# Mutating an antibody Fv against PTS transporter subunit EIIB

The target, PTS transporter subunit EIIB from Pseudostreptobacillus hongkongensis: MAMFMSDEARALLIYEGIGKKENVDSLENCSTRIRVGVNNLDIINRNLLLEAGAKDIVIVGEDGVQIVMGNKTVPVMEELKKIMK

The starting antibody Fv: VH: DVQLQESGPSLVKPSQTLSLTCSVTGDSVTSKKWSWIRKFPGNRLEYMGYVGLGGDAYYNPSLKSRISITRDTSKNQYYLDLNSVTTEDTATYYCANYRGDYWGQGTLVTVSA VL: DIVLTQSPATLSVTPGNSVSLSCRASQSVGTKLHWYQQKSHESPRLLIKAASTRMSGIPSRFSGSGSGTDFTLSINSVETEDFGMYFCQQSRVEPFTFGGGTKLEIK

Folding the sequences together gives this model.
């Protein structure tokens, strides 16, 4: 079943799934991935990231998470930046 | 590649405000947390604080009543203001990203009458 | 505040020999302990993050170990370019703190 989810709703799920602003020390993107530097990988909630539409979740080292969002990357990142204010 | 550069006065009088600028190139000032760290004579390092991703700041409690860390996203810079300085604030001041893998060259600030 | 105690304060070594630098935390920092090198008139350089992860471009003769409260930076076969100050820094609990440093000097 297809379900519409706004970019803002996706960004809220990502915000919760990466542990909110207190767990995040960098936030960047390329065209297809949101790249997050985190303080604690153990509190990453994969289920929330998948619910947000992540196609894949890649752990990089001990402090990096890449959220593969495809064509949703830029619009979701725009909303995520607003939440991170 | 990310580069950081401090700028500001090298001499400040007691009771004045010490104001420094860090210019960030190769990255956005909004993409990371950005820190100020100082090194006193005698090789003691002190973590002063940082500006967060949303522009809010964390301050070392030892400095909290005197310190302000802010940023300007249009200039891609962030700033240190340290009020009511004394000679005990004489130090080399560094800007760095939160994780500490990029540092500016450092700027010596002397507080002297 | 978490106090980081580095020992020894000064370590004299002949190039080619190996050394170990100690950093002890007043309470557990898990693996959130980082090692910096600072040479005269230079900015600090991050060598090892998270106790044991060597940064890109850092020679393999540098290694870090430990967790909790006891941490070690090892330099295997010290070279003349390695002389300078070494600081540990914890990032588990704000305010983040630095150790007092170990000066590595030629014997």

The site centres on a target strand running from Asp25 to Glu28, together with strand residues Gly37, Val38 and Asp63. Around them lie loop residues Val24, Asn39, Glu62 and Lys85, and helical residues Lys81 and Met84. Antibody residues carry the prefix H: (heavy chain) or L: (light chain), and target residues have none. Numbering is sequential along each chain.

All structures and outcomes here are predicted by a model, and none is measured. Each variant is made from the current lead and compared with it, beginning with the starting design.

## 1. H:S31N and H:D56T

H:Ser31 in CDR-H1 shares a backbone hydrogen bond with Leu27, and H:Asp56 in CDR-H2 forms a salt bridge with Lys21. What happens with asparagine and threonine in their places?

By the model, binding becomes less likely, so the starting design stays. No reliable pose emerges. Neutral threonine cannot keep the salt bridge, which may be the cost, although the mutations are not tested separately.

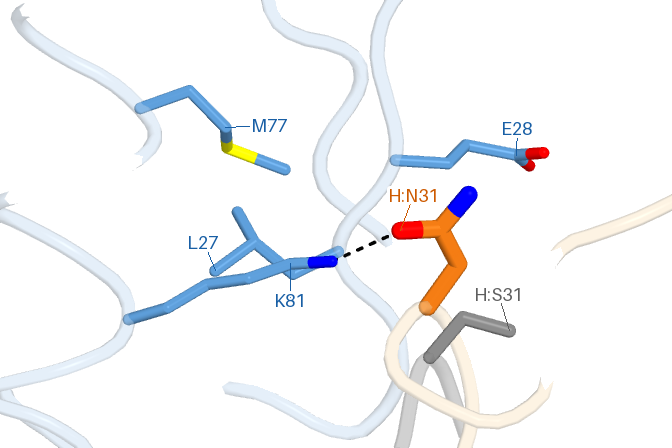
H:S31N near Leu27, Glu28 and Lys81, with the old side chain gray, the new one orange and target residues blue. The close-ups each come from a single predicted structure, whose polar contacts are dashed; the description keeps to bonds found in a majority of the models.

## 2. H:K33R and H:R99V

H:Lys33 in CDR-H1 hydrogen-bonds to the backbones of Val24 and Asp25, while H:Arg99 in CDR-H3 forms salt bridges with Asp25 and Asp63. How do arginine and valine, respectively, compare?

The model rates this variant less likely to bind and cannot place it with confidence. Short, uncharged valine has no way to bridge the aspartates, a plausible cause, though H:Arg33 may contribute.

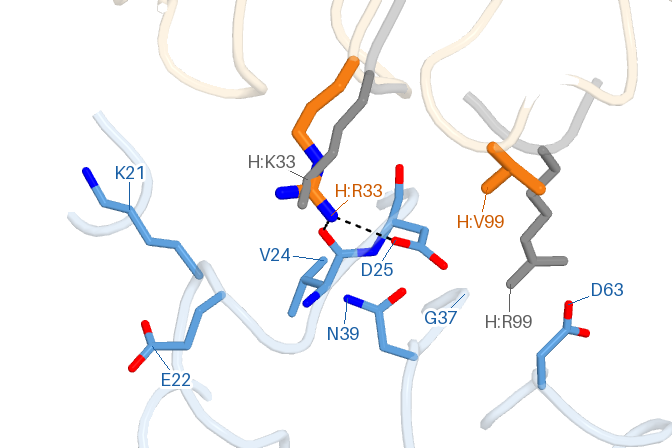
H:K33R and H:R99V with Val24, Asp25 and Asp63.

## 3. H:K32Y and H:R99H

H:Lys32 in CDR-H1 rests against Ser26 and pairs with Glu28, while H:Arg99 engages Asp25 and Asp63. What do the aromatic rings of tyrosine and histidine do here?

They leave the variant less likely to bind in the prediction, with its position unresolved. Tyrosine is neutral and histidine mostly so, suggesting that the acidic site misses the positive charges.

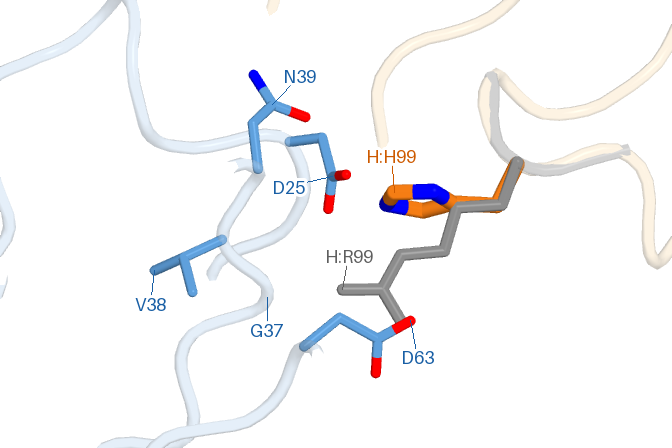
H:R99H laid onto the earlier design's pose, beside Asp25, Val38 and Asp63.

## 4. H:S31R and H:Y98L

H:Ser31 bonds to the Leu27 backbone, and H:Tyr98 in CDR-H3 lies against Asp25. What follows when they become arginine and leucine?

Binding is predicted to be less likely, and no dependable contacts can be read. Arginine may crowd the backbone pairing, or leucine may poorly replace the tyrosine's flat ring.

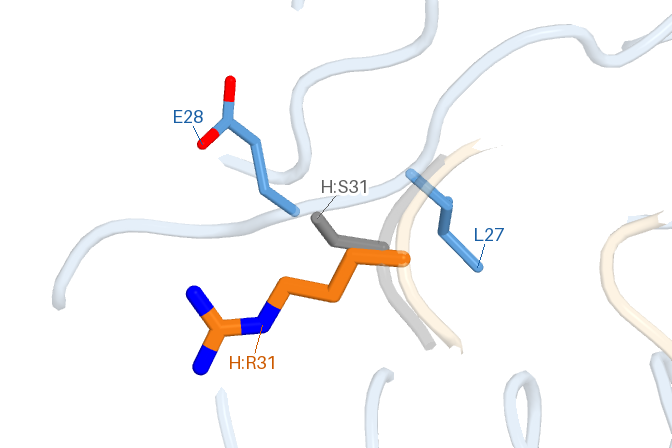
H:S31R beside Leu27 and Glu28.

## 5. H:L53V and H:D56T

In CDR-H2, H:Leu53 covers Val24, Asp25 and Ser26, and H:Asp56 pairs with Lys21. How do the beta-branched valine and threonine fare?

This variant is less likely to bind, by the model, and has no settled pose. Valine's shorter reach could loosen the packing, and the missing negative charge at H:56 is again a suspect.

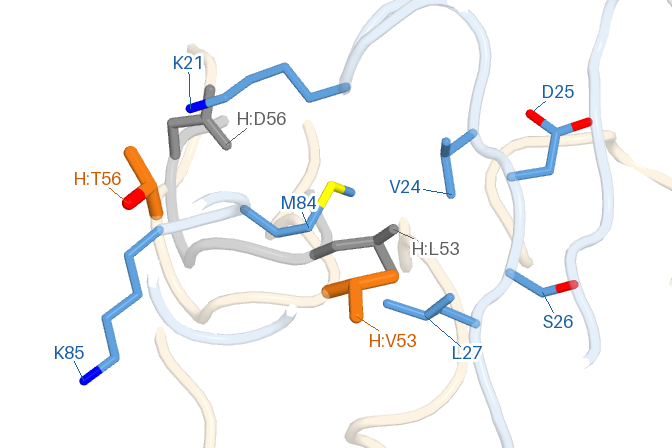
H:L53V and H:D56T with Lys21, Val24, Asp25 and Ser26.

## 6. H:K33N and H:G52K

H:Lys33 contacts Val24 and Asp25, whereas H:Gly52 in CDR-H2 has no lasting target contact. What if the first becomes asparagine and the second lysine?

The model finds the variant more likely to bind, and it becomes the current lead. H:Asn33 keeps the backbone bond and packing with Asp25 but drops the bond to Val24, and H:Lys52 finds no steady partner. These contacts do not explain the gain. A compact residue may fit H:33 better while the new lysine preserves net charge.

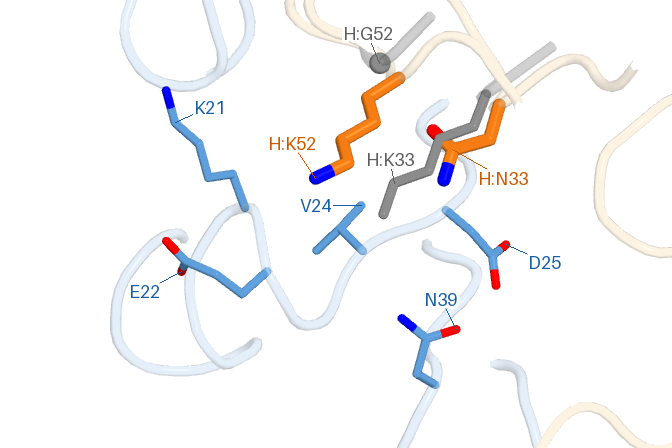
H:K33N and H:G52K with Val24, Asp25 and Asn39.

## 7. H:D27A and L:K32Y

H:Asp27 in CDR-H1 sits near the like-charged Glu28, and L:Lys32 in CDR-L1 hydrogen-bonds to the Asn39 backbone. What is the effect of alanine and tyrosine there?

Predicted binding becomes far less likely, with no trustworthy pose. Alanine should remove a repulsion, so either losing the lysine outweighs that relief or the aspartate helps to shape its own loop.

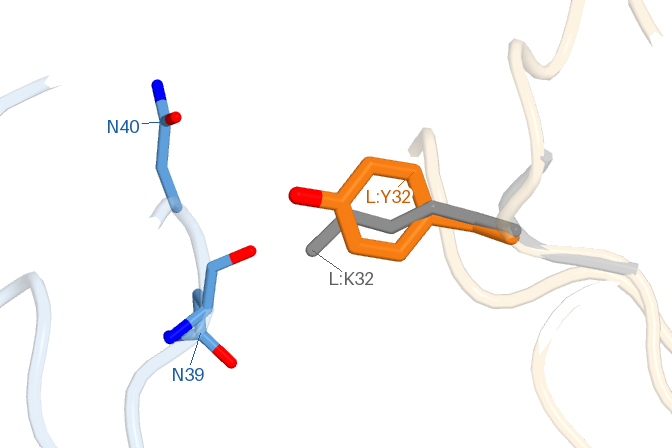
L:K32Y laid onto the earlier design's pose, near Asn39 and Asn40.

## 8. H:S31N and H:K32R

H:Ser31 pairs with the Leu27 backbone, and H:Lys32 contacts Ser26 and Glu28. How does the design respond to asparagine at the first and a charge-preserving arginine at the second?

It is far less likely to bind, according to the model, which leaves its placement uncertain. Charge alone may not suffice at H:32, where arginine's broad tip could fit poorly, but the accompanying mutation clouds that inference.

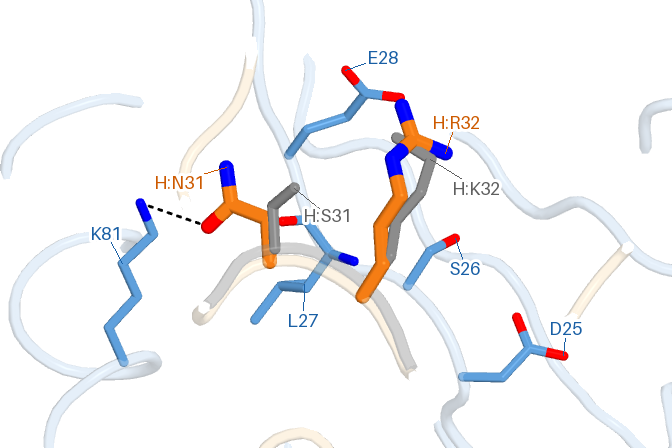
H:S31N and H:K32R with Ser26, Leu27, Glu28 and Lys81.

## 9. H:S31N and H:L53I

In the current lead, H:Ser31 bonds to Leu27 and H:Leu53 leans on Asp25 and Ser26. What comes of combining asparagine at H:31 with isoleucine at H:53?

The pair makes binding more likely by the model, and both mutations are carried forward. H:Asn31 keeps the backbone bond and adds a hydrogen bond to Lys81, while H:Ile53 extends the packing to Val24 and Met84. Either could supply the gain. The losses in variants 1 and 8 may therefore stem from the partners of H:S31N.

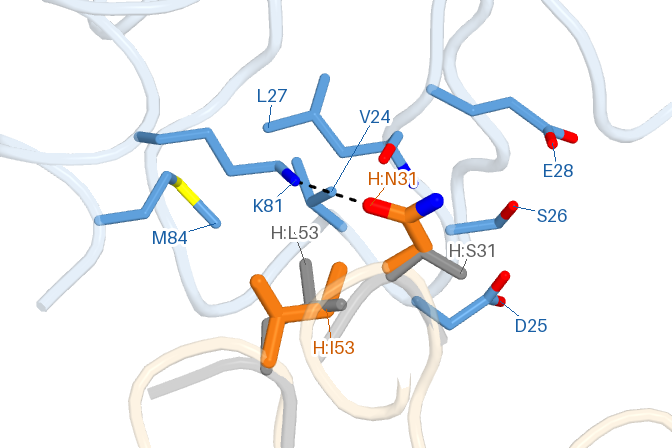
H:L53I and H:S31N with Val24, Leu27, Lys81 and Met84.

## 10. H:I53V and H:G54L

H:Ile53 nestles against Val24, Asp25, Ser26 and Met84, and neighbouring H:Gly54 only grazes Met84 and Lys85. What if the first shrinks to valine and the second grows to leucine?

The model judges binding far less likely and offers no firm pose. Valine probably gives up hydrophobic contact, as suspected in variant 5, and leucine may crowd the site or strain a loop that relies on glycine's flexibility.

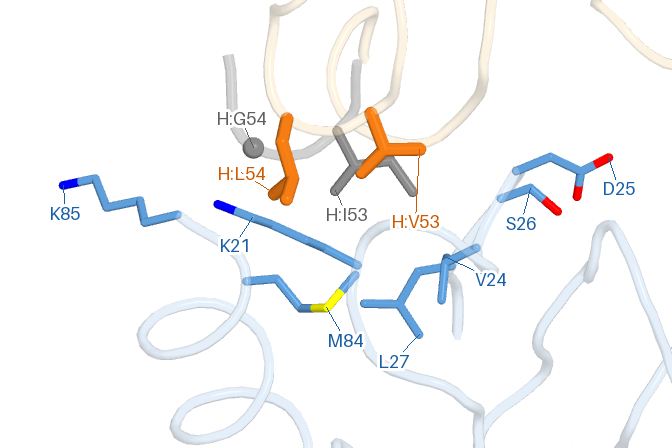
H:I53V and H:G54L with Val24, Met84 and Lys85.

## 11. H:K32T

H:Lys32 lies along Ser26 and forms a salt bridge with Glu28. How does threonine alone compare?

The variant is far less likely to bind in the prediction, and its interface is undefined. Threonine lacks both length and charge. Together with the tyrosine and arginine variants, this suggests a need for lysine's slender, positive side chain.

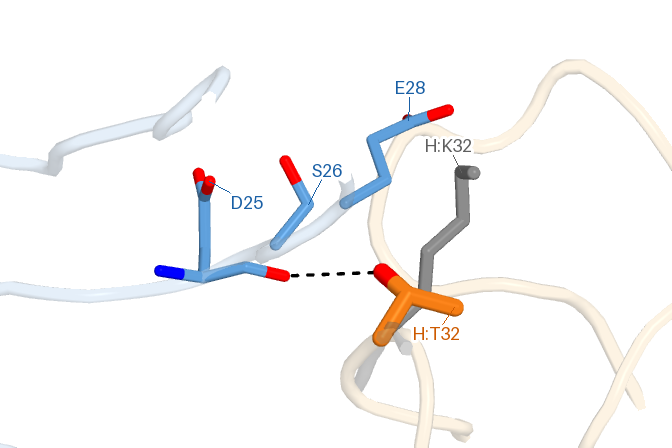
H:K32T beside Asp25, Ser26 and Glu28.

## 12. H:T30W and H:R99N

H:Thr30 in CDR-H1 brushes Lys81. H:Arg99 bridges Asp25 and Asp63, rests on Gly37 and bonds to the Val38 and Asp63 backbones. What do tryptophan and asparagine bring?

By the model, they make binding far less likely, and no clear arrangement appears. Asparagine is probably too short, as well as uncharged, to sustain arginine's network, and tryptophan's bulk may add to the cost.

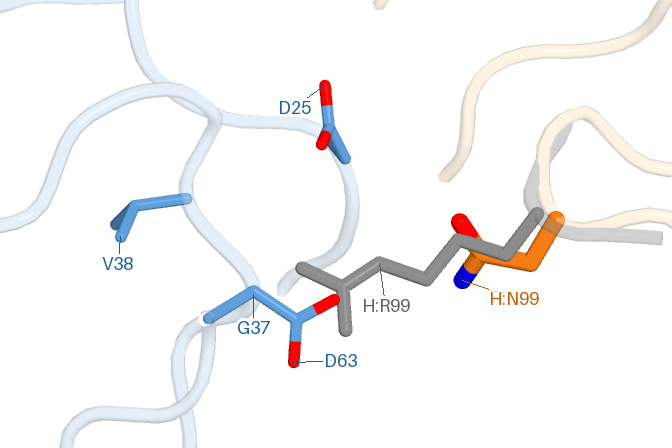
H:R99N with Asp25, Gly37, Val38 and Asp63.

## 13. H:R99A and L:A50T

H:Arg99 spans the two aspartates, while L:Ala50 in CDR-L2 makes only glancing contact with Glu62. What results from alanine at the first and threonine at the second?

Binding comes out far less likely in the model, without a credible pose. Alanine removes the salt bridges, the likeliest cause, although the effect of L:Thr50 is not isolated.

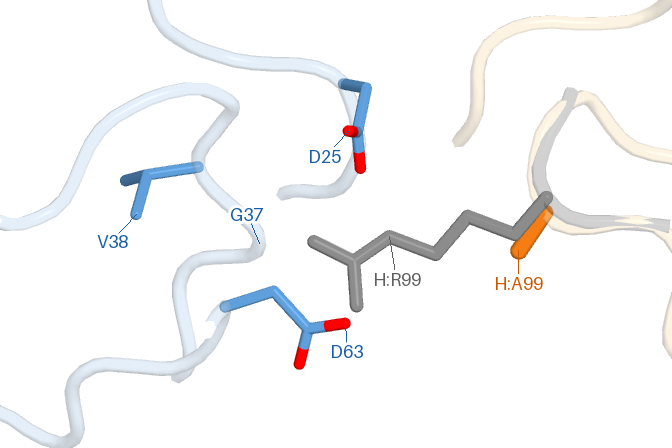
H:R99A laid onto the earlier design's pose, with Asp25, Gly37, Val38 and Asp63.

## 14. H:V29I and H:N33K

H:Val29 in CDR-H1 has no regular target contact, and H:Asn33 sits against Asp25, bonding backbone to backbone. What happens when H:29 becomes isoleucine and H:33 returns to lysine?

The model considers this variant far less likely to bind and cannot position it reliably. Lysine contacted the target in the starting design, so it may be less welcome now that H:Lys52 is present. Isoleucine could also disturb the loop's internal packing.

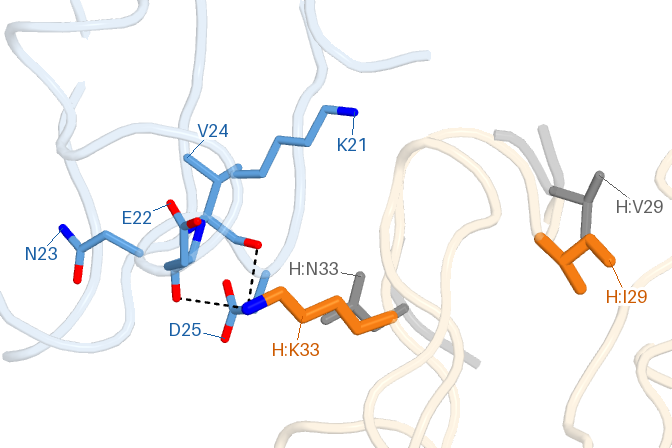
H:N33K and H:V29I with Lys21, Val24 and Asp25.

## 15. L:T31G

L:Thr31 in CDR-L1 hydrogen-bonds to Glu62. What does removing its side chain do?

The variant is about as likely to bind as the current lead, by the model, and is not kept. L:Gly31 makes no steady target contact, so the hydrogen bond appears dispensable, perhaps because water readily replaces it.

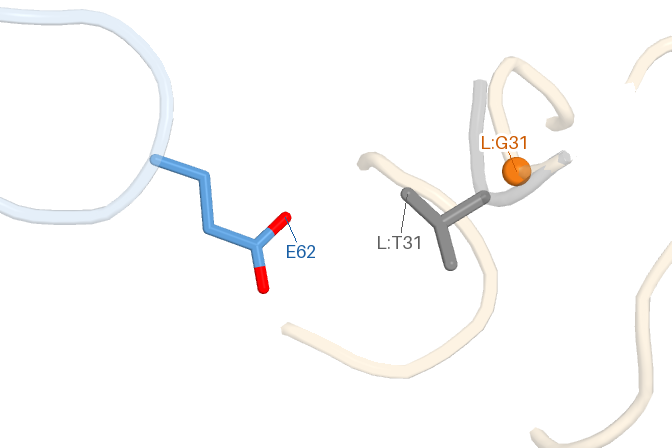
L:T31G beside Glu62.

## 16. H:N33R

H:Asn33 presses against Asp25 and pairs with its backbone. How does a positive arginine fare beside this acidic residue?

Predicted binding is far less likely, and the pose is uncertain. This single mutation shows that the side chain matters even where the hydrogen bond is between backbones. Arginine's bulk, or its charge alongside H:Lys52, may upset the pairing.

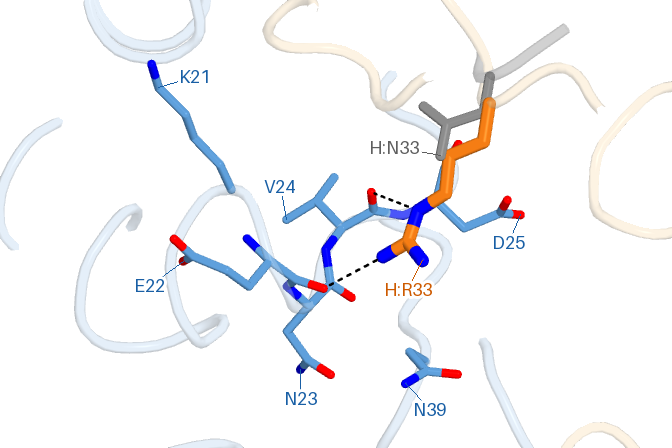
H:N33R with Val24, Asp25 and Asn39.

## 17. H:G54T

H:Gly54 lightly contacts Met84 and Lys85. What changes when it becomes threonine?

The model makes the variant less likely to bind. H:Thr54 settles against Lys21, but H:Asn31 loses its bond to Lys81 and H:Arg99 its packing against Asp25. The added side chain seems to shift the interface, gaining a local contact at the expense of others.

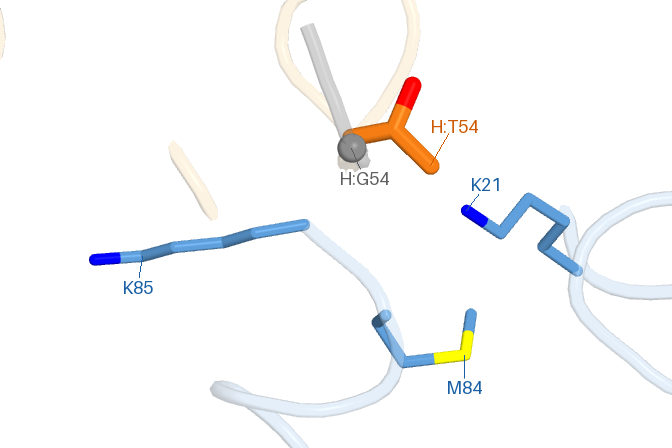
H:G54T with Lys21, Met84 and Lys85.

## 18. H:D101E

H:Asp101 in CDR-H3 has no persistent contact with the target. What does lengthening it to glutamate do?

The variant is more likely to bind, by the model, and becomes the current lead. H:Glu101 has no steady target contact either, so its contacts do not explain the gain. It may act indirectly on the loop that presents H:Arg99.

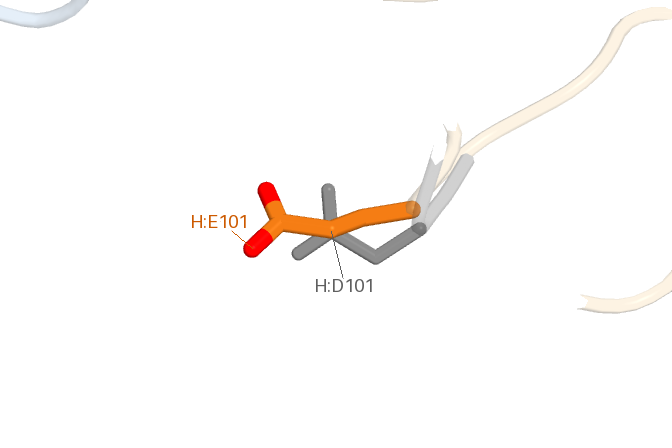
H:D101E, with no target residue close enough to be drawn.

## The final design and what the target wants

The best design carries H:S31N, H:K33N, H:G52K, H:L53I and H:D101E: VH: DVQLQESGPSLVKPSQTLSLTCSVTGDSVTNKNWSWIRKFPGNRLEYMGYVKIGGDAYYNPSLKSRISITRDTSKNQYYLDLNSVTTEDTATYYCANYRGEYWGQGTLVTVSA VL: DIVLTQSPATLSVTPGNSVSLSCRASQSVGTKLHWYQQKSHESPRLLIKAASTRMSGIPSRFSGSGSGTDFTLSINSVETEDFGMYFCQQSRVEPFTFGGGTKLEIK

By the model, it is far more likely to bind than the starting design, and its interface is predicted with moderate confidence.

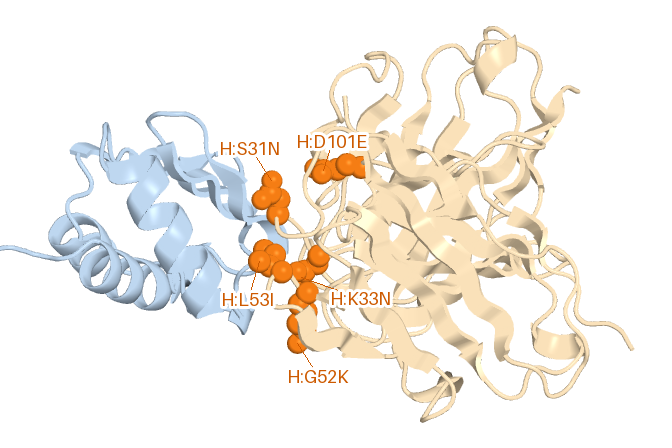
The whole final complex, with the target pale blue, the antibody pale orange and side chains that differ from the start as orange spheres.

The predictions favor precisely placed positive charges on this acidic site. H:Arg99 bridges Asp25 and Asp63, H:Lys32 pairs with Glu28, and every variant replacing either fares worse. On the light chain, framework residue L:Lys49 pairs with Asp63, L:Lys32 bonds to Asn39 and L:Thr53 to Glu62, though none is tested alone.

They also favor CDR-H1 pairing its backbone with Asp25 and Leu27, with compact, polar asparagines at H:33 and H:31, and with H:Thr30 and H:Asn31 bonding to Lys81. In CDR-H2, the preferred combination is hydrophobic isoleucine at H:53, reaching from the strand to Met84, and glycine at H:54. Away from direct contact, glutamate is preferred to aspartate at H:101.

The predictions argue against long, positive side chains at H:33, a side chain at H:54, and replacing H:Lys32. On the evidence of paired mutations only, they also discourage replacing H:Arg99, shortening H:53 to valine and exchanging H:Asp56 for threonine.